The target is tropinone reductase-like 1 from Pentapetalae, possibly a single domain of it.

Target sequence: MNGHASVVPIGKRLEGKVAIITGGASGIGESTARLFVRHGAKVIIADVQDDIGLSICRHLASHGTASFVHCDVTSDSDVKNVVDTAVSKYGKLDIMFNNAAYPAT

Starting minibinder sequence: SREEDRTLVGEVSEEAYRAAAPRGEAIPVRAEGRTLLFVLLDRPPPPDPSDLSGPGLAVLFEDGEVRLYDATVTPLPSAAGRAVFEFTDLRLLD

A model of the two together, with the target as the first chain:
């Protein structure tokens, strides 16, 4: 294939995948969500920062599928709820990108 | 210009691996001072880190940016309590 990435889509490596990104209302998490949506994933942004997370999802919605779920990663019930939401909304969960956990541990 | 084979070696504690794998989480690997999150393409992470092998995707934070790579993971010999992996055939997706 021609190497013209800006004209020919560089790939839909995540087409059909459903991903949760915890800490997704942060700079790193937002960047990951954008890349995942660009490559075809349906993304749930899971964070405690509701206004920021909803704003990011509205921005990403013009490029693909993104939604927000309030989630404190230290709460087992919140984590269960975001997983359940992925299943109820998108039928499955393929990728759990637990961005929020790494600096805390 | 040319396609390049980039290789990274990284590690995760067995404890962290066993915390992530049953939950279907991307595997959090420390590679060359960076966090690399790895996902197999078509299956969940295996319960045993010595079985984590094959084609996948690596999300790498470097130079203030998040980058997504195709990558192949291969387990390497390691001391008890650690899991060590080699990531080969890295190809930047954006």
């Amino acid at each position: 294939m021609n190497g013209h990435a800006s004209v020919v889509p560089i790939g839909k490596r995540l087409e059909g995948k459903v991903a949760i990104i915890t800490g997704g209302a942060s700079g790193i998490g937002e960047s990951t969500a954008r890349l995942f949506v660009r490559h075809g994933a349906k993304v749930i942004i899971a964070d405690v920062q509701d206004d920021i997370g909803l704003s990011i999802c509205r921005h990403l919605a013009s490029h693909g599928t993104a939604s927000f779920v309030h989630c404190d990663v230290t709460s087992d019930s919140d984590v269960k709820n975001v997983v359940d939401t992925a299943v109820s909304k998108y039928g499955k969960l393929d990728i759990m990108f637990n961005n929020a956990a790494y600096p805390a541990t | 210009s040319r396609e390049e084979d980039r290789t990274l070696v990284g590690e995760v504690s067995e404890e962290a691996y066993r915390a992530a794998a049953p939950r279907g989480e991307a595997i959090p690997v420390r590679a060359e001072g960076r966090t690399l999150l790895f996902v197999l393409l078509d299956r969940p992470p295996p319960p045993d880190p010595s079985d984590l092998s094959g084609p996948g995707l690596a999300v790498l934070f470097e130079d203030g940016e998040v980058r997504l790579y195709d990558a192949t993971v291969t387990p390497l010999p390691s001391a008890a309590g650690r899991a060590v992996f080699e990531f080969t055939d890295l190809r930047l997706l954006d």

The structures and binding outcomes described here are all predictions, with no experimental measurements behind them.

In the first round, the predicted effect of the binder changes E25N and T35P was to strengthen binding. Loop residue E25 had rested against target M96, whereas asparagine formed a backbone-to-backbone hydrogen bond with target D94. In strand 3, proline reached the ring of target Y102, where threonine had made no lasting contact. Removing a negative charge near an aspartate and adding a nonpolar contact may each have helped, although binder D42 lost its salt bridge to target K17. Both changes were carried forward.

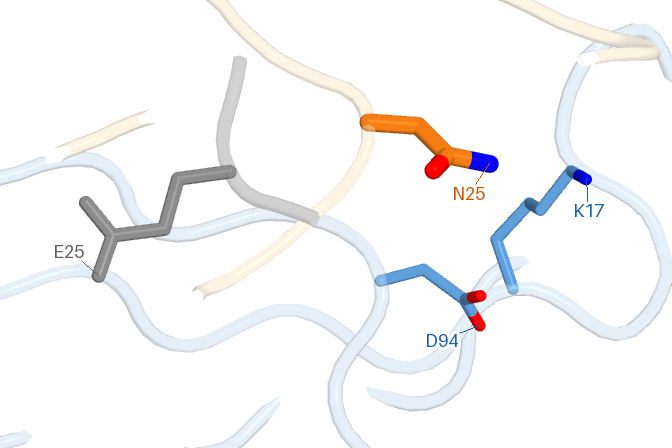
E25N near target K17 and D94, with the old binder laid onto the new pose, the old side chain gray, the new one orange and target residues blue. These views use one predicted model apiece and draw its polar contacts as dashes; the discussion ignores those that don't recur across predictions.

The second round brought R30K, L37A and R67K, which were predicted to hurt binding severely. The variant could not be placed reliably on the target. Both arginines had made only glancing contacts, while L37 in strand 3 had lain against target F97. Losing that hydrophobic contact is the likeliest cause, though it was not tested alone. The changes were dropped.

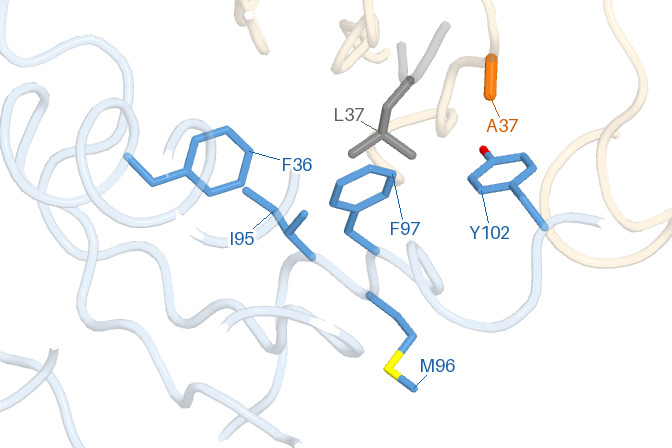
L37A laid onto the earlier design's pose, beside target F36, I95, M96, F97 and Y102.

After G24R, P28M and L57Y, predicted affinity was reduced. Arginine reached target M96 and hydrogen-bonded to Y102, methionine met target F97 and Y102, and tyrosine kept the leucine's contacts with target R13 and L14. However, the binder shifted, separating its P35 from target Y102 and its V66 from target I28. The local gains apparently came at the expense of the overall fit, and none of the changes was kept.

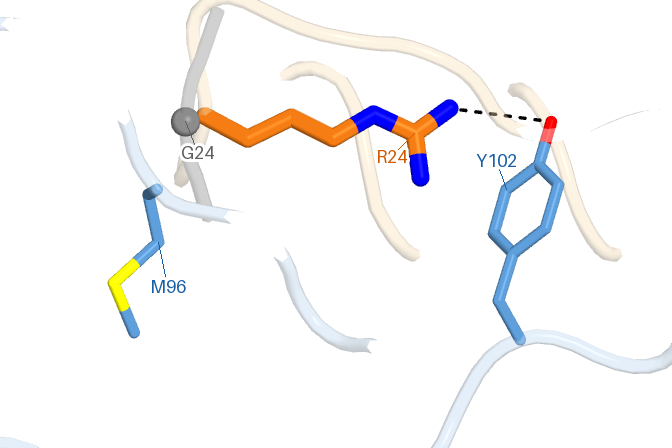
G24R with target M96 and Y102, the old binder laid onto the new pose.

The variant carrying L57F alone had lower modelled affinity than the best design so far. Either side chain at this strand 4 position lay against target R13 and L14, but with phenylalanine, binder L41 lost its backbone hydrogen bond to target K17 and binder F61 left target F97. Together with the earlier tyrosine, this suggests that a rigid ring fits here less well than leucine, which was retained.

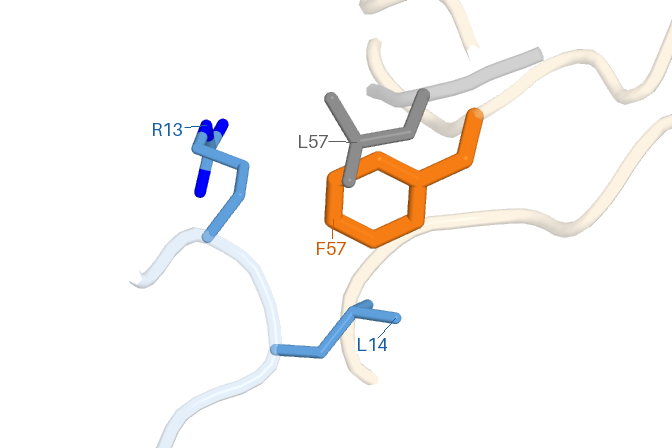
L57F beside target R13 and L14.

For R23A, R30L and V59T, the computed outcome was negative for binding. Replacing the arginines removed only faint contacts. In strand 4, threonine still met target F36, but brought a hydroxyl to a contact that valine had kept nonpolar. The links from binder L41 to target K17 and from binder F61 to target F97 disappeared again. No single change could be blamed, and the set was discarded.

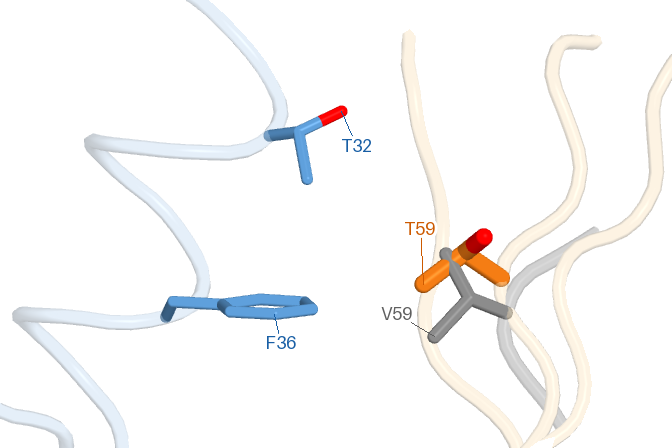
V59T beside target T32 and F36.

When G24V, A26S and F61W were compared with the best design so far, predicted binding was judged better. Valine covered target L93, D94 and M96, a stretch that glycine had only brushed. Serine in strand 2 settled against target I95 and hydrogen-bonded to the backbone of M96. Tryptophan in strand 4 kept the phenylalanine's partners, target I28 and F97.

New hydrogen bonds also joined binder N25 to target D94 and the binder's L36 backbone to target Y102, although binder R91 approached the like charge of target R13. A closer fit along the target strand plausibly explains the gain, and all three changes were carried forward.

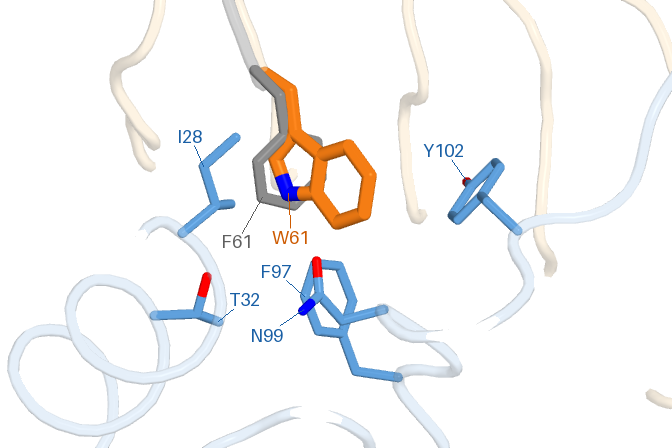
F61W among target I28, T32, F97, N99 and Y102.

What L37A and L68F did in the prediction was weaken binding greatly. No dependable bound arrangement emerged once these leucines, partners of target F97 and H39 respectively, were replaced. This repeated the earlier result with L37A and added to the suspicion that alanine is too short to cover F97, though the phenylalanine may also have contributed. Both leucines stayed.

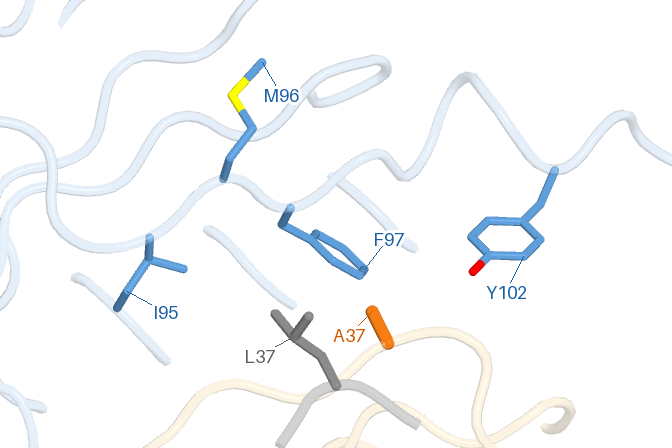
L37A with target I95, M96, F97 and Y102.

The eighth round paired V59F with L68A, and predicted binding hardly changed. Phenylalanine extended beyond target F36 to L14 and L35, while alanine in strand 5 gave up target H39 and only grazed L35. Added bulk at one position may have offset its removal at the other. The pair was not adopted.

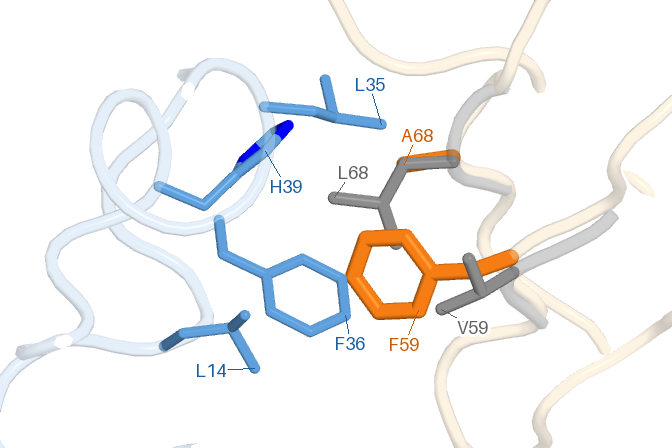
V59F and L68A beside target L14, L35, F36 and H39.

After L68N alone, expected affinity was sharply reduced. Leucine had rested against target H39, and with asparagine the binder had no trustworthy placement. Since alanine had been tolerated, at least alongside V59F, the difficulty may lie in the polar amide, which is costly to withdraw from water without hydrogen-bond partners. Leucine was kept.

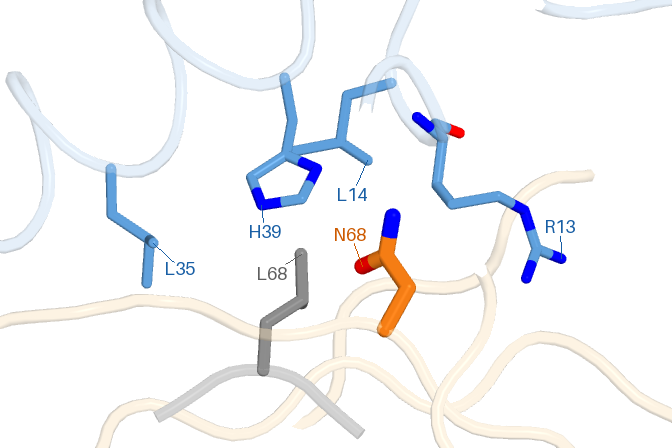
L68N laid onto the earlier design's pose, near target R13, L14, L35 and H39.

The variant with L37I, L68P and D94L had lower predicted affinity than the best design so far. Isoleucine preserved the contact with target F97, and the binder's terminal residue kept its backbone hydrogen bond to target R38. Proline met target L35 in place of H39, while the backbones of binder V29 and L36 lost their bonds to target Y102. Proline within a strand, or altered branching at position 37, may have distorted the sheet. The changes were set aside.

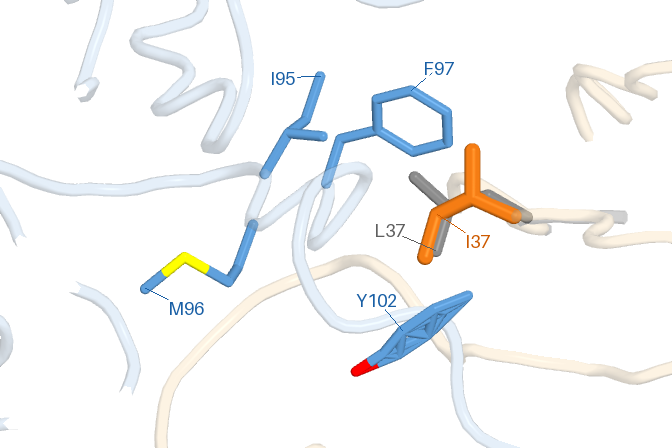
L37I with target I95, M96, F97 and Y102.

For S1E, P22D and V24G, the computed outcome was strongly negative. Binder positions 1 and 22 had no persistent target contact before or after. The return to glycine erased the valine's contacts with target L93, D94 and M96, and binder S26 came away from target I95. This points to V24 as a support for the loop, although the added negative charges could also have mattered. None was retained.

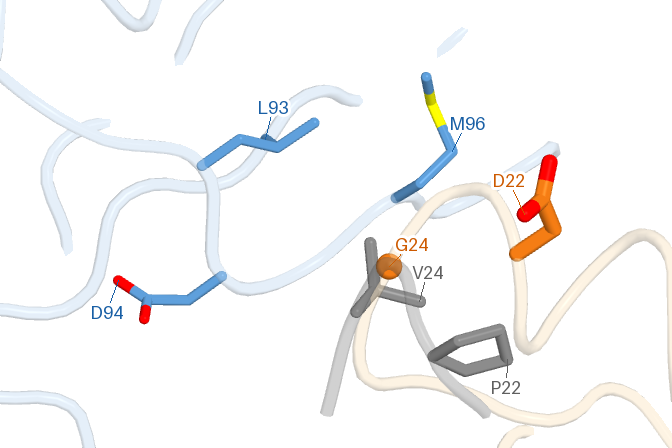
V24G and P22D with target L93, D94 and M96.

When V66T was assessed against the best design so far, its modelled binding was judged better. Valine in strand 5 had simply leaned on target T32. Threonine has nearly the same shape but carries a hydroxyl, and it hydrogen-bonded to target S31 and T32, including the T32 backbone, while also contacting L35. It appears to suit this polar patch of helix without sacrificing fit. Farther away, binder A16 gained contact with target P103, and binder R30 with target Y102. The change was carried forward.

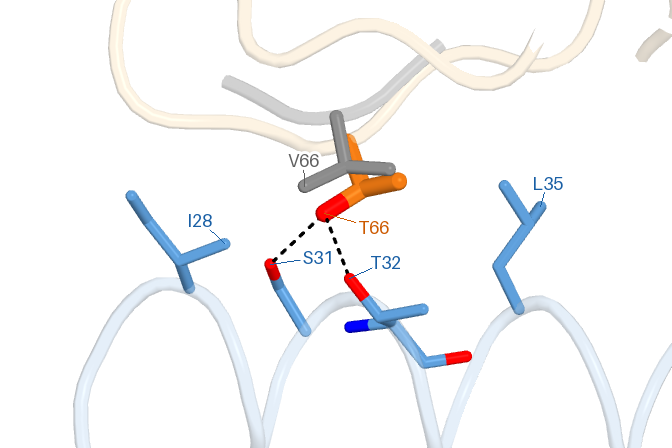
V66T beside target I28, S31, T32 and L35.

The predicted effect of L36N and R67L was to weaken binding greatly. Position 67 remained at the fringe of target L35, but position 36 in strand 3 lost its backbone hydrogen bond to target Y102. Binder A16, P28 and R30 also lost their links to target P103. Asparagine has the same backbone groups as leucine, so the effect may have been indirect, through the positioning of the strand. Both changes were dropped.

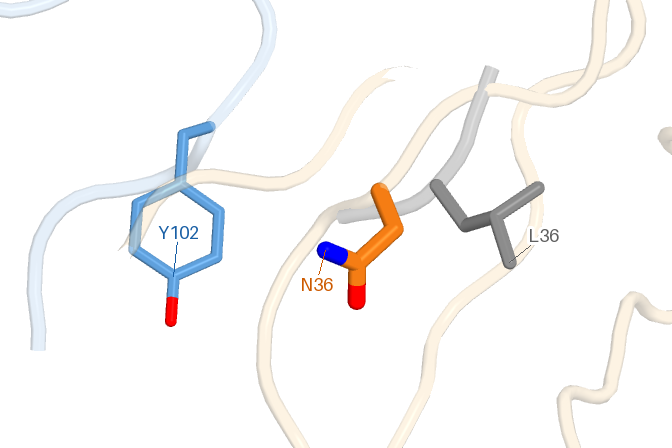
L36N near target Y102.

Next came S26A, P28I and R91H, which were expected to hurt binding badly. Alanine lost the serine's contact with target I95 and its bond to the M96 backbone. Isoleucine, also in strand 2, kept target Y102 but lost P103, and position 91 stayed out of steady contact. With the backbone bonds from binder V29 and L36 to target Y102 gone too, the strand 2 changes seem the likelier cause. The best design so far stood.

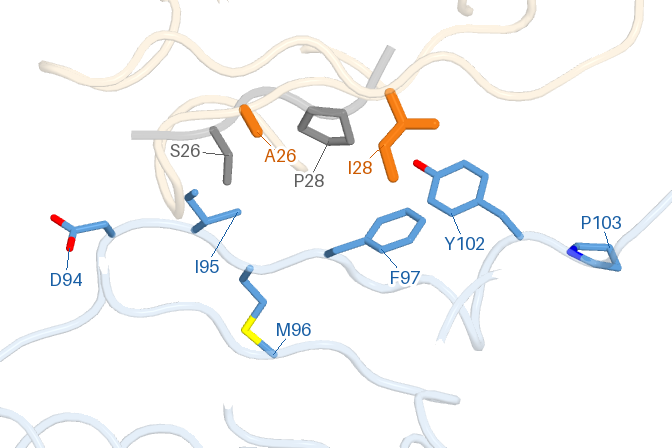
P28I and S26A along target D94 to F97, Y102 and P103.

After N25S, D70P and D94Q, computed affinity was reduced. Serine preserved the backbone pairing with target D94 but lacked the asparagine's additional hydrogen bond. Proline in strand 5, having no charge, gave up the salt bridge to target R13. Gains that included a backbone hydrogen bond from binder Q94 to target H39 apparently did not compensate, and the changes were not kept.

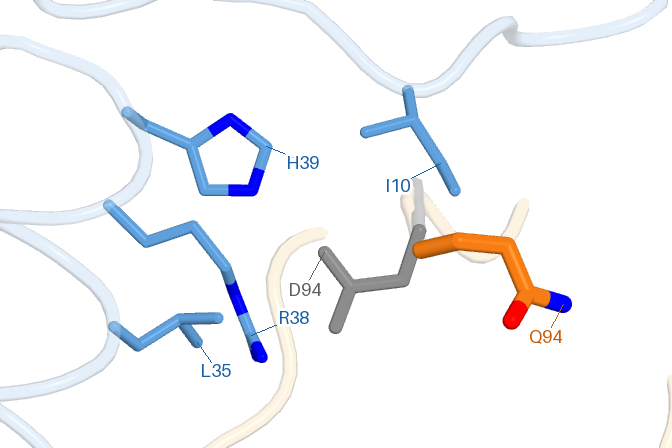
Binder change D94Q near target I10, L35, R38 and H39.

The variant with R30V and L36W had lower predicted affinity than the best design so far. The long arginine had lain along target Y102 and T105 and hydrogen-bonded to the P103 backbone, and valine maintained none of this. Tryptophan, like asparagine before it, lost the backbone bond from position 36 to target Y102. Either change could have loosened the hold on this target loop, and both were discarded.

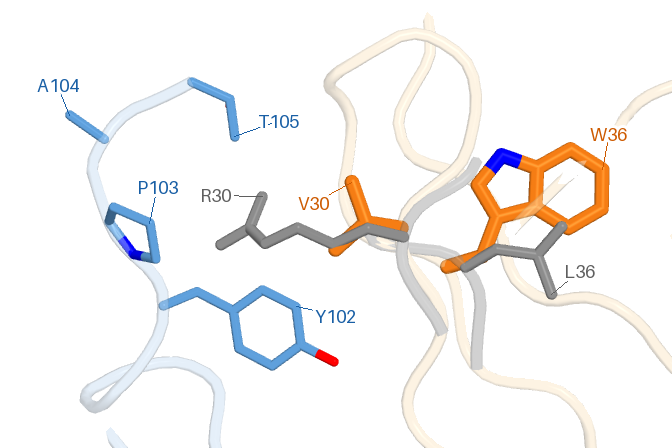
R30V and L36W with target Y102, P103, A104 and T105.

For V24Q, S26P and L37F, the computed outcome was strongly negative for binding. Glutamine only skimmed target D94 to M96. Proline touched target I95 and F97 but, with neither a hydroxyl nor a backbone NH to donate, lost the bond to the M96 backbone. Neighbouring binder N25 also lost its bonds to target D94. Phenylalanine reached target Y102 as well as F97, but the added nonpolar contact seemingly could not replace the strand pairing. The set was rejected.

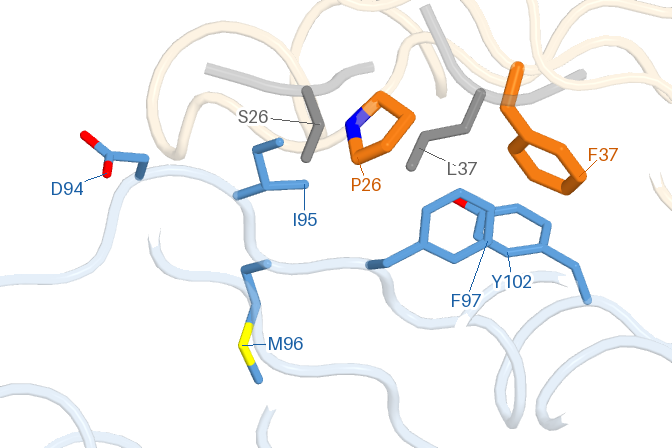
S26P and L37F beside target D94 to F97 and Y102.

The best design overall came from the twelfth round and carried G24V, E25N, A26S, T35P, F61W and V66T. It was predicted to bind far better than the starting design, with a confidently modelled interface.

Final sequence: SREEDRTLVGEVSEEAYRAAAPRVNSIPVRAEGRPLLFVLLDRPPPPDPSDLSGPGLAVLWEDGETRLYDATVTPLPSAAGRAVFEFTDLRLLD

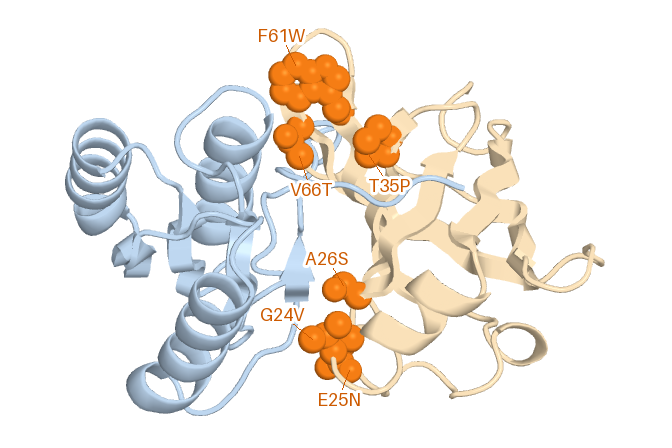
The whole final complex, with the target pale blue, the binder pale orange and side chains that differ from the start as orange spheres.

Along target L93 to F97, the predictions favor hydrogen bonding flanked by nonpolar side chains. Binder N25 and S26 supplied the bonds, while V24, V39 and L37 covered the target's hydrophobic residues. At the target loop from Y102 to T105, they favor binder prolines at 28 and 35, a long hydrogen-bond donor such as arginine at 30, and leucine at 36, with the backbones of 29 and 36 bonding to Y102. These preferences rest on grouped changes and modelled contacts, so individual contributions remain uncertain.

Against the target's helix and its R13 and L14, the predictions favor nonpolar binder residues: leucine at 57 and 68, valine at 59 and an aromatic ring at 61. Polar groups are favored where they have partners, most clearly threonine at 66 opposite target S31 and T32, and probably aspartate at 70 opposite target R13. Single changes argue against phenylalanine at binder position 57 and asparagine at 68. Grouped changes argue, less directly, against glycine at 24, alanine at 37, replacing L36, and proline at strand positions 26, 68 or 70.